# Swap by swap: a minibinder against a MoaD/ThiS family protein

Our target is a MoaD/ThiS family protein from Nitrospirota: MITIRVYGQTLLSCVEDPEIQCELDRPVLTVRDLLEAQADRLGSNILEFMRKSELLVTVNQKVSTLETKVKDGDVVKLTHQFHPQHDGALWHNP

Our starting minibinder has 73 residues: SEEEEMEEDLKALMKGGESISIIISLIAGFFGEEEVREIRRRIRRLRSRLSERELYREILRLYRELVRRFRRQ

Co-folded model of the target and the binder:
């Protein structure tokens, strides 16, 4: 069982249910795979934020990415991040 | 509650040494960029005077103040 939680007004306005519990299908899935598999429940706006790199993802209270692999019992949390990243480049200085 | 869960997330990230910038971005995603503007301003001024650990503590204090304000609405 994997839990997906959505936080913040921007994302909450895009979903009917801010918490989704789903079963992990084998083989191993990434966060991206998980969100795509739950598209009907999450809605197209969440997927658009994902495509635009506007989601800040944590898995089990650790900042993660869409490529982070998920396992049974994981809690995946999503918040909106205004700061898009394209092409994997780090455009902002530390 | 969501606010308590977010606070536990913030504490866990701080314990793991996550950057101040990312921690503030998480709060911004939760409350909105406008609400976090004051936190960014205060932390920017304190960055040269406080240790990272003291900055984390200040961010948590400011987060808790935001939570209190939002509860009244």
């Amino acid at each position: 069982m994997i839990t997906i939680r959505v936080y913040g007004q921007t994302l909450l306005s895009c979903v009917e249910d801010p918490e989704i519990q789903c079963e992990l299908d084998r083989p191993v899935l990434t966060v991206r795979d998980l969100l795509e598999a739950q598209a009907d429940r999450l809605g197209s706006n969440i997927l658009e934020f994902m495509r635009k790199s506007e989601l800040l993802v944590t898995v089990n209270q650790k900042v993660s990415t869409l490529e982070t692999k998920v396992k049974d019992g994981d809690v995946v949390k999503l918040t909106h991040q205004f700061h898009p990243q394209h092409d994997g480049a780090l455009w902002h200085n530390p | 509650s969501e606010e308590e869960e977010m606070e536990e997330d913030l504490k866990a990230l701080m314990k793991g040494g996550e950057s101040i910038s990312i921690i503030i971005s998480l709060i911004a995603g939760f409350f909105g960029e406008e609400e976090v503007r004051e936190i960014r301003r205060r932390i920017r001024r304190l960055r040269s005077r406080l240790s990272e650990r003291e900055l984390y503590r200040e961010i948590l204090r400011l987060y808790r103040e935001l939570v209190r304000r939002f509860r009244r609405q």

The site lies mainly on the target's strands and an adjoining loop. From binder helix 1, E5 and D9 form salt bridges with target R5 and K77, while L13 rests on target K62 and V63. From helix 2, L26 meets target L56 and T79, and F30 lies against target Y7.

All the structures here, and every rise, fall or lack of change in affinity, are computed rather than measured. We compare each design with the parent sequence, meaning the best one so far.

## Helix 1 and the target's strands

We begin with the binder swaps D9->R, E18->Y and F30->L. Predicted affinity decreases sharply, and no reliable binding pose emerges. In the parent sequence, D9 pairs with target K77 and hydrogen-bonds to target Q61, E18 touches target V63, and F30 covers target Y7. Arginine would bring a positive charge up to that lysine, a plausible problem, though the other swaps may contribute.

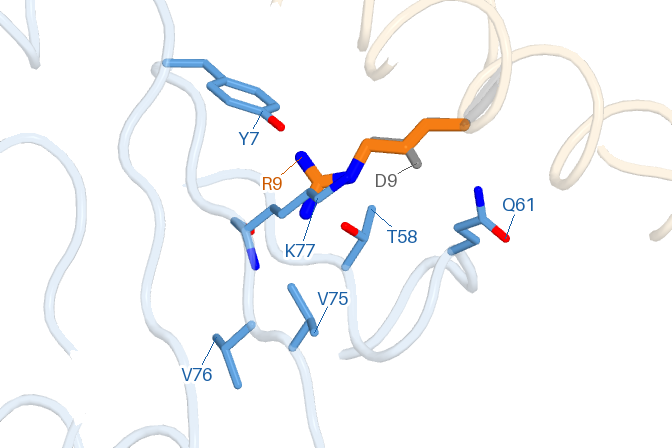
D9->R is laid onto the parent's pose near target Q61 and K77, with the old side chain gray, the new one orange and target residues blue. Here and below, any dashes link polar atoms that lie close in one sampled model; only those that persist from model to model count as bonds in the text.

Next come E2->M, L13->I and A28->H, and predicted affinity increases. E2 only grazes target R5, whereas M2 settles against target L12 and P18. H28 reaches target F82, where alanine has no lasting contact. I13 keeps target V63 but gives up K62, the pose shifts, and binder L26 leaves target T79. The new packing probably outweighs these losses. This design becomes the parent sequence.

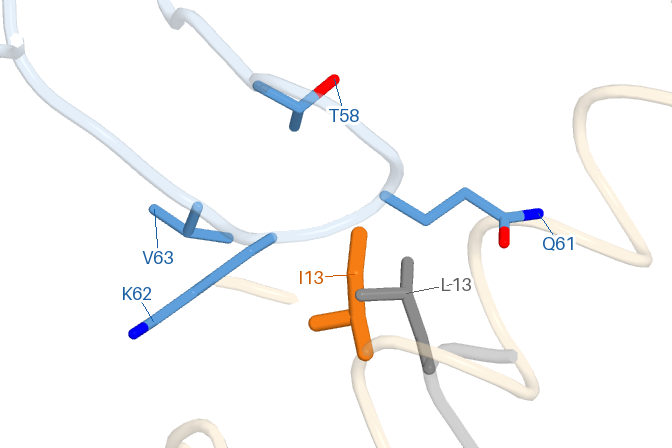
L13->I is shown beside target T58, Q61, K62 and V63.

With M2->I, D9->T and A12->P, predicted affinity decreases greatly, and the binder's placement becomes uncertain. Threonine lacks the charge that D9 offers target K77. Proline may distort helix 1 where A12 meets target Q61, and isoleucine may not match methionine's reach toward target L12 and P18.

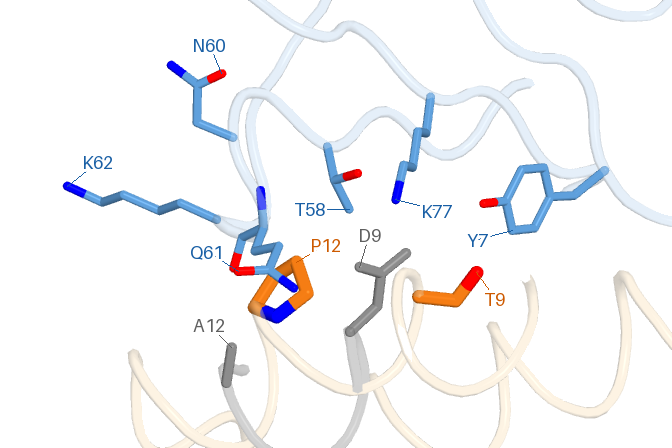
D9->T and A12->P are overlaid on the parent's pose near target Q61 and K77.

## The surface around target Y7, L56 and V63

The design combining E5->L, I13->M and L26->W shows a large decrease in predicted affinity. With no dependable pose, we reason from the old contacts. Leucine cannot reproduce E5's salt bridge to target R5 or its hydrogen bond to target Y7. Tryptophan may crowd target L56, while methionine changes the shape presented to target V63.

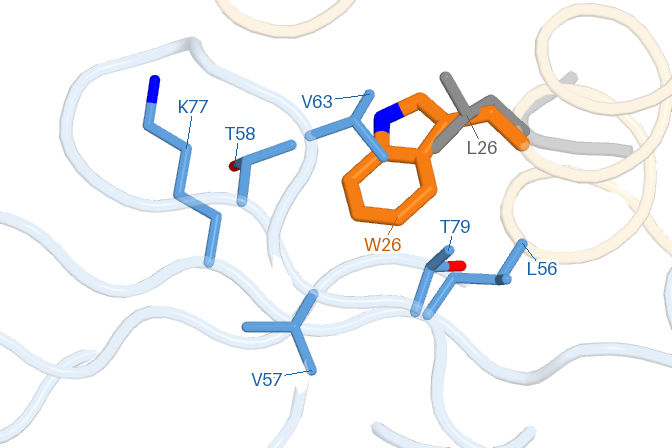
L26->W appears among target L56, T58, V63 and T79.

Now take A12->P, F30->H and I43->L. Predicted affinity decreases steeply, leaving the pose unresolved. Proline again threatens the helix beside target Q61, and histidine offers target Y7 a smaller, more polar ring. Binder I43, in helix 3, has no regular target contact to lose.

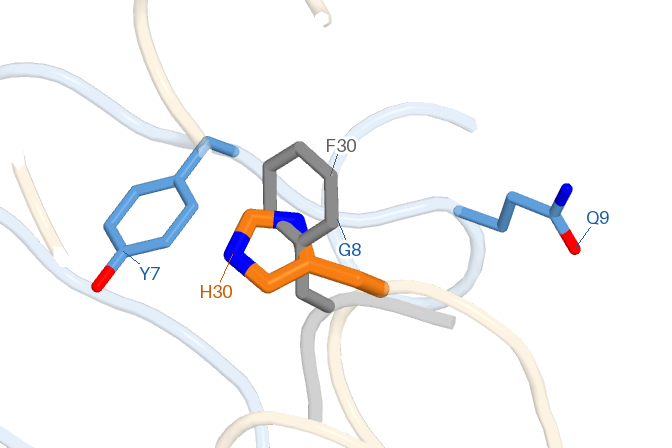
F30->H is drawn with target Y7, G8 and Q9.

For E5->Y, I22->V and L26->Y, predicted affinity decreases heavily, and the new contacts cannot be assigned. The acid facing target R5 is gone, and valine shortens a side chain that rests on target V63. Tyrosine also brings a hydroxyl toward the nonpolar target L56, where burying it could be costly.

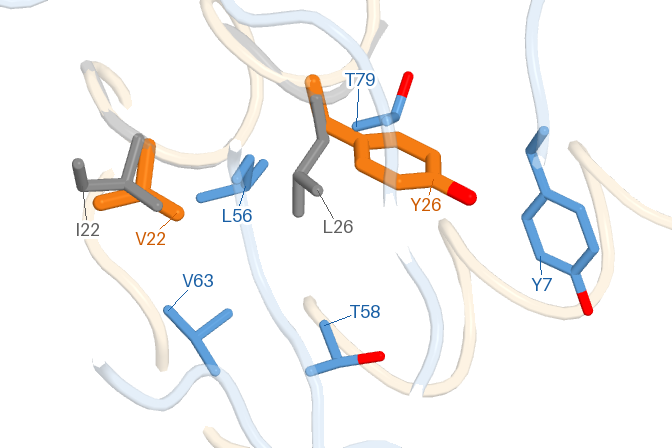
L26->Y and I22->V are shown near target L56, T58 and V63.

Swapping E8->A, I13->Y, F30->Y and R47->H produces a large decrease in predicted affinity, with no convincing pose. In the parent sequence, E8 only brushes target Q61, and R47 has no consistent partner. Suspicion therefore falls on the tyrosines, which add bulk and polarity against target V63 and Y7, though neither is tested alone.

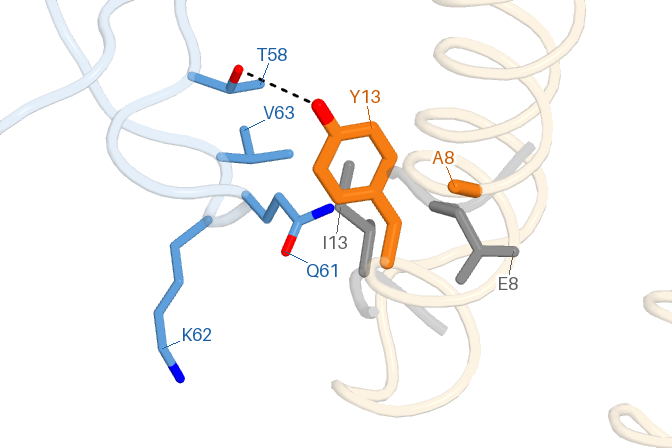
I13->Y and E8->A appear beside target Q61, K62 and V63.

## Helix 2 and its neighbours

With E5->F, E8->D, S21->N and I24->V, predicted affinity decreases sharply. Yet N21 gains packing and a hydrogen bond at the backbone of target G88, and the backbones of binder F30 and target Q9 also form a hydrogen bond. V24 still meets target W91, and D8 still skims target Q61. F5 lies against target Y7 but loses the hydrogen bond to it, along with the salt bridge to target R5. Those polar links may be worth more than everything gained.

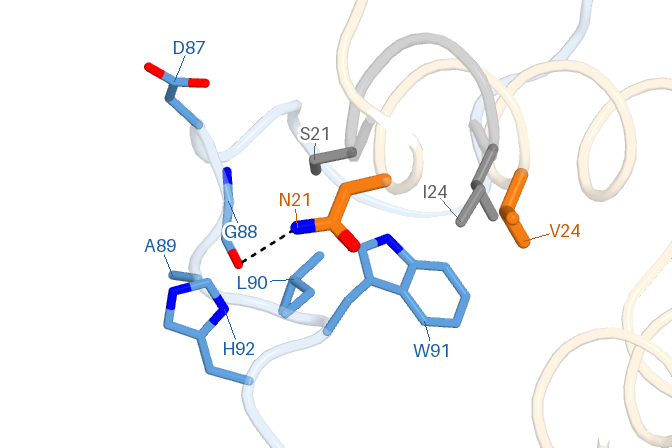
S21->N and I24->V are drawn with target G88, L90 and W91.

The next design carries L26->F, E35->R and E38->D, and its predicted affinity increases. Where L26 rests only on target L56, F26 spans target L56, T58 and V63. A flat, nonpolar ring seems well suited to this strand surface. Neither helix 3 position holds a target contact before or after, so F26 is the likeliest explanation, although it is not isolated. All three swaps enter the parent sequence.

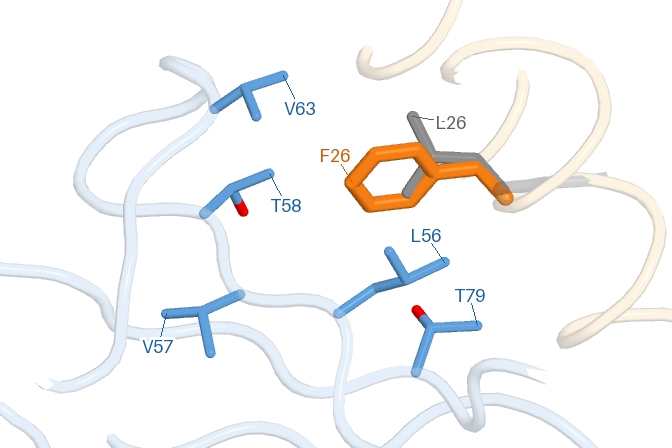
L26->F is shown with target L56, T58 and V63.

## The target's loops at K62 and W91

Predicted affinity for the design with M6->L, G16->D, E18->N and R72->A increases. D16 forms a salt bridge with target K62, where glycine has no stable contact, and N18 preserves the packing against target V63. L6 gives up methionine's contact with target Y7, while binder position 72 stays uninvolved. The new charge pair plausibly helps, but the swaps arrive together, and we carry all four forward.

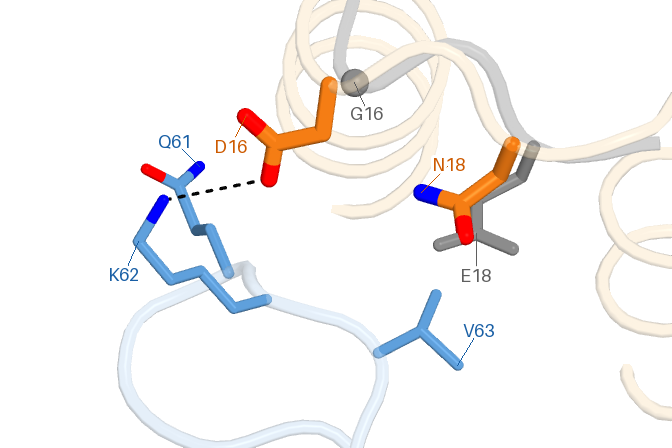
E18->N and G16->D appear next to target Q61, K62 and V63.

Consider E8->R, F30->H, R40->V and R44->S: predicted affinity decreases. H30 makes a backbone hydrogen bond with target Q9 but loses phenylalanine's packing on target Y7. V40 touches target H92 in place of W91, and binder M2 slips off target P18. Binder positions 8 and 44 remain marginal. Here too, a new backbone bond appears insufficient to repay lost side-chain contacts.

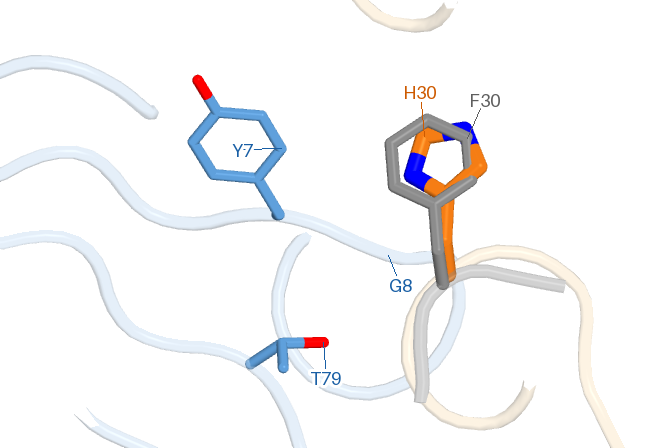
F30->H is drawn alongside target Y7, G8 and T79.

## The side chains facing target V63

When we make I13->V, I22->G, R40->Q and R47->Q, predicted affinity decreases greatly and the pose is in doubt. Both isoleucines lean on target V63 in the parent sequence, so shrinking them probably uncovers it, and glycine may loosen helix 2. The glutamines replace arginines that rest on or graze target W91.

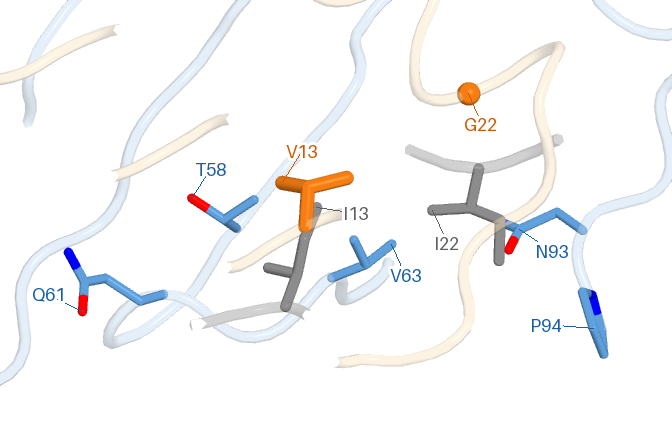
I13->V and I22->G are shown around target T58, Q61 and V63.

A12->G, I13->F, I22->A and G29->K together give a steep decrease in predicted affinity, without a trustworthy pose. Enlarging one partner of target V63 while shrinking another may spoil the fit. Glycine removes the methyl group against target Q61, and lysine adds a long chain where binder G29 skims target G8, T79, H80 and F82.

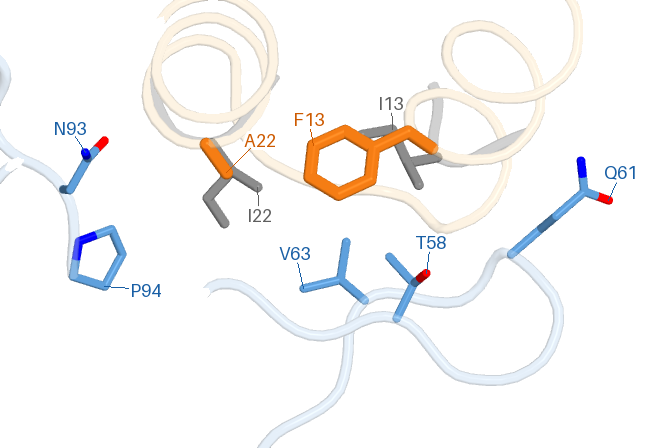
I13->F and I22->A are placed on the parent's pose near target T58 and V63.

After D9->P, I13->Q, I22->V and R47->E, predicted affinity decreases sharply, and the binder cannot be placed reliably. Proline removes the acid serving target Q61 and K77 and may bend helix 1. Target V63 would face a polar glutamine and a shorter valine. Binder R47 has only a glancing contact with target W91 to lose.

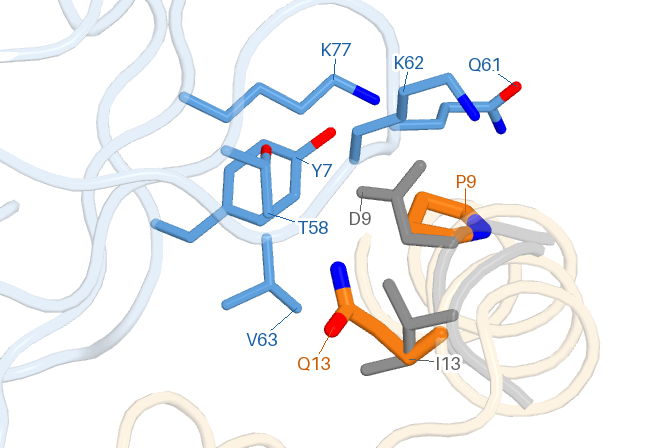
D9->P and I13->Q are overlaid on the parent's pose beside target Q61, V63 and K77.

## The patch at target L56

Turning to A12->K, F26->M and E33->Q, we see a large decrease in predicted affinity. K12 keeps the packing on target Q61 and adds a hydrogen bond, while Q33 stays out of the interface. But M26 retains only target L56, losing T58 and V63, and binder M2 loses target P18. A flexible chain seems a poor substitute for the phenyl ring, though the lysine could share responsibility.

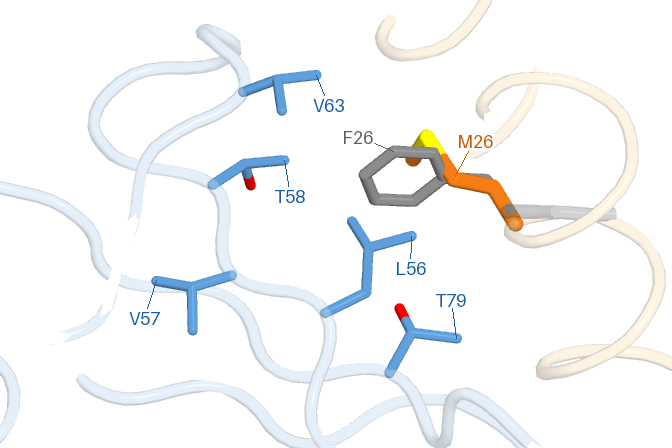
F26->M appears with target L56, T58 and V63.

With E8->S, D9->Y, S25->A and F26->N, predicted affinity decreases heavily, and no clear pose remains. Binder E8 and S25 touch the target only lightly, so the other swaps look more consequential. Tyrosine cannot form the salt bridge to target K77, and asparagine is small and polar for the patch at target L56 and V63.

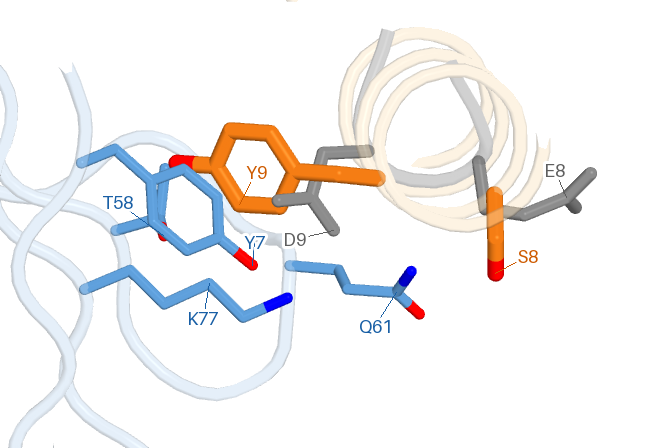
D9->Y and E8->S are laid onto the parent's pose near target Y7, Q61 and K77.

For I22->K, S25->N and R40->T, predicted affinity decreases greatly, with the binding geometry unsettled. Lysine would put a charge where I22 covers target V63, probably an unfavorable exchange. Asparagine enlarges a residue that brushes target L56 and H80, and threonine may fall short of target W91.

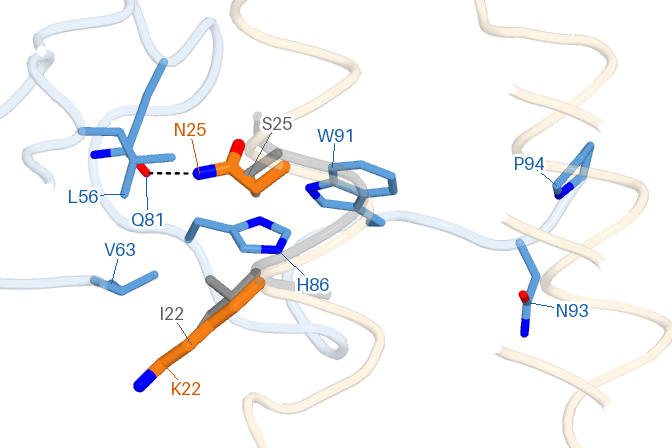
S25->N and I22->K are drawn with target L56, V63 and W91.

## The whole interface

The best design overall carries E2->M, M6->L, L13->I, G16->D, E18->N, L26->F, A28->H, E35->R, E38->D and R72->A. Its predicted affinity increases greatly over the start, and its interface is modelled with confidence.

Here is its sequence: SMEEELEEDLKAIMKDGNSISIIISFIHGFFGEERVRDIRRRIRRLRSRLSERELYREILRLYRELVRRFRAQ

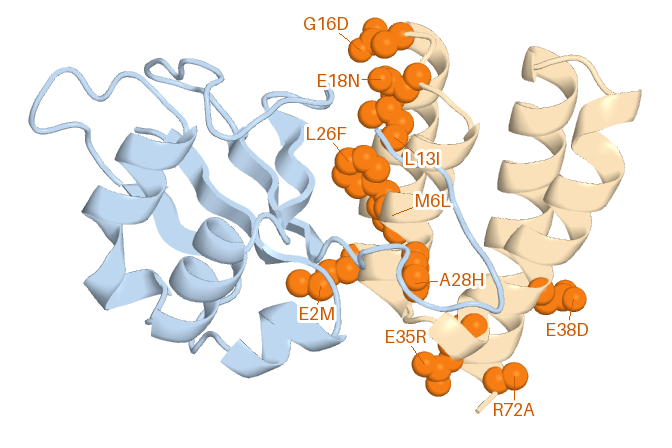
The final complex shows the target in pale blue and the binder in pale orange, with side chains that differ from the start as orange spheres.

So what does this target want? Because the swaps come in groups, our reading of each position is an inference. The predictions favor acids along binder helix 1, facing the target's positive charges: E5 for R5, D9 for K77, and D16 for K62. Binder E5 and D9 also hydrogen-bond to target Y7 and Q61, respectively, and the small, helix-friendly A12 rests on that glutamine.

They also favor a closely fitted nonpolar centre, with binder I13 and I22 on target V63, N18 alongside, and the F26 ring across target L56, T58 and V63. Around it, the binder's long M2 reaches target L12 and P18, its H28 and F30 rings meet target F82 and Y7, and its I24 and R40 lie against target W91.

The predictions disfavor designs that remove the acids at binder positions 5 or 9, put proline into helix 1, shrink or charge I22, or replace I13, F26 or F30. Size alone is a poor guide, since designs with tyrosine or tryptophan at binder position 26 fare badly. And in these models, an extra hydrogen bond does not rescue a design that gives up a salt bridge or a well-packed ring.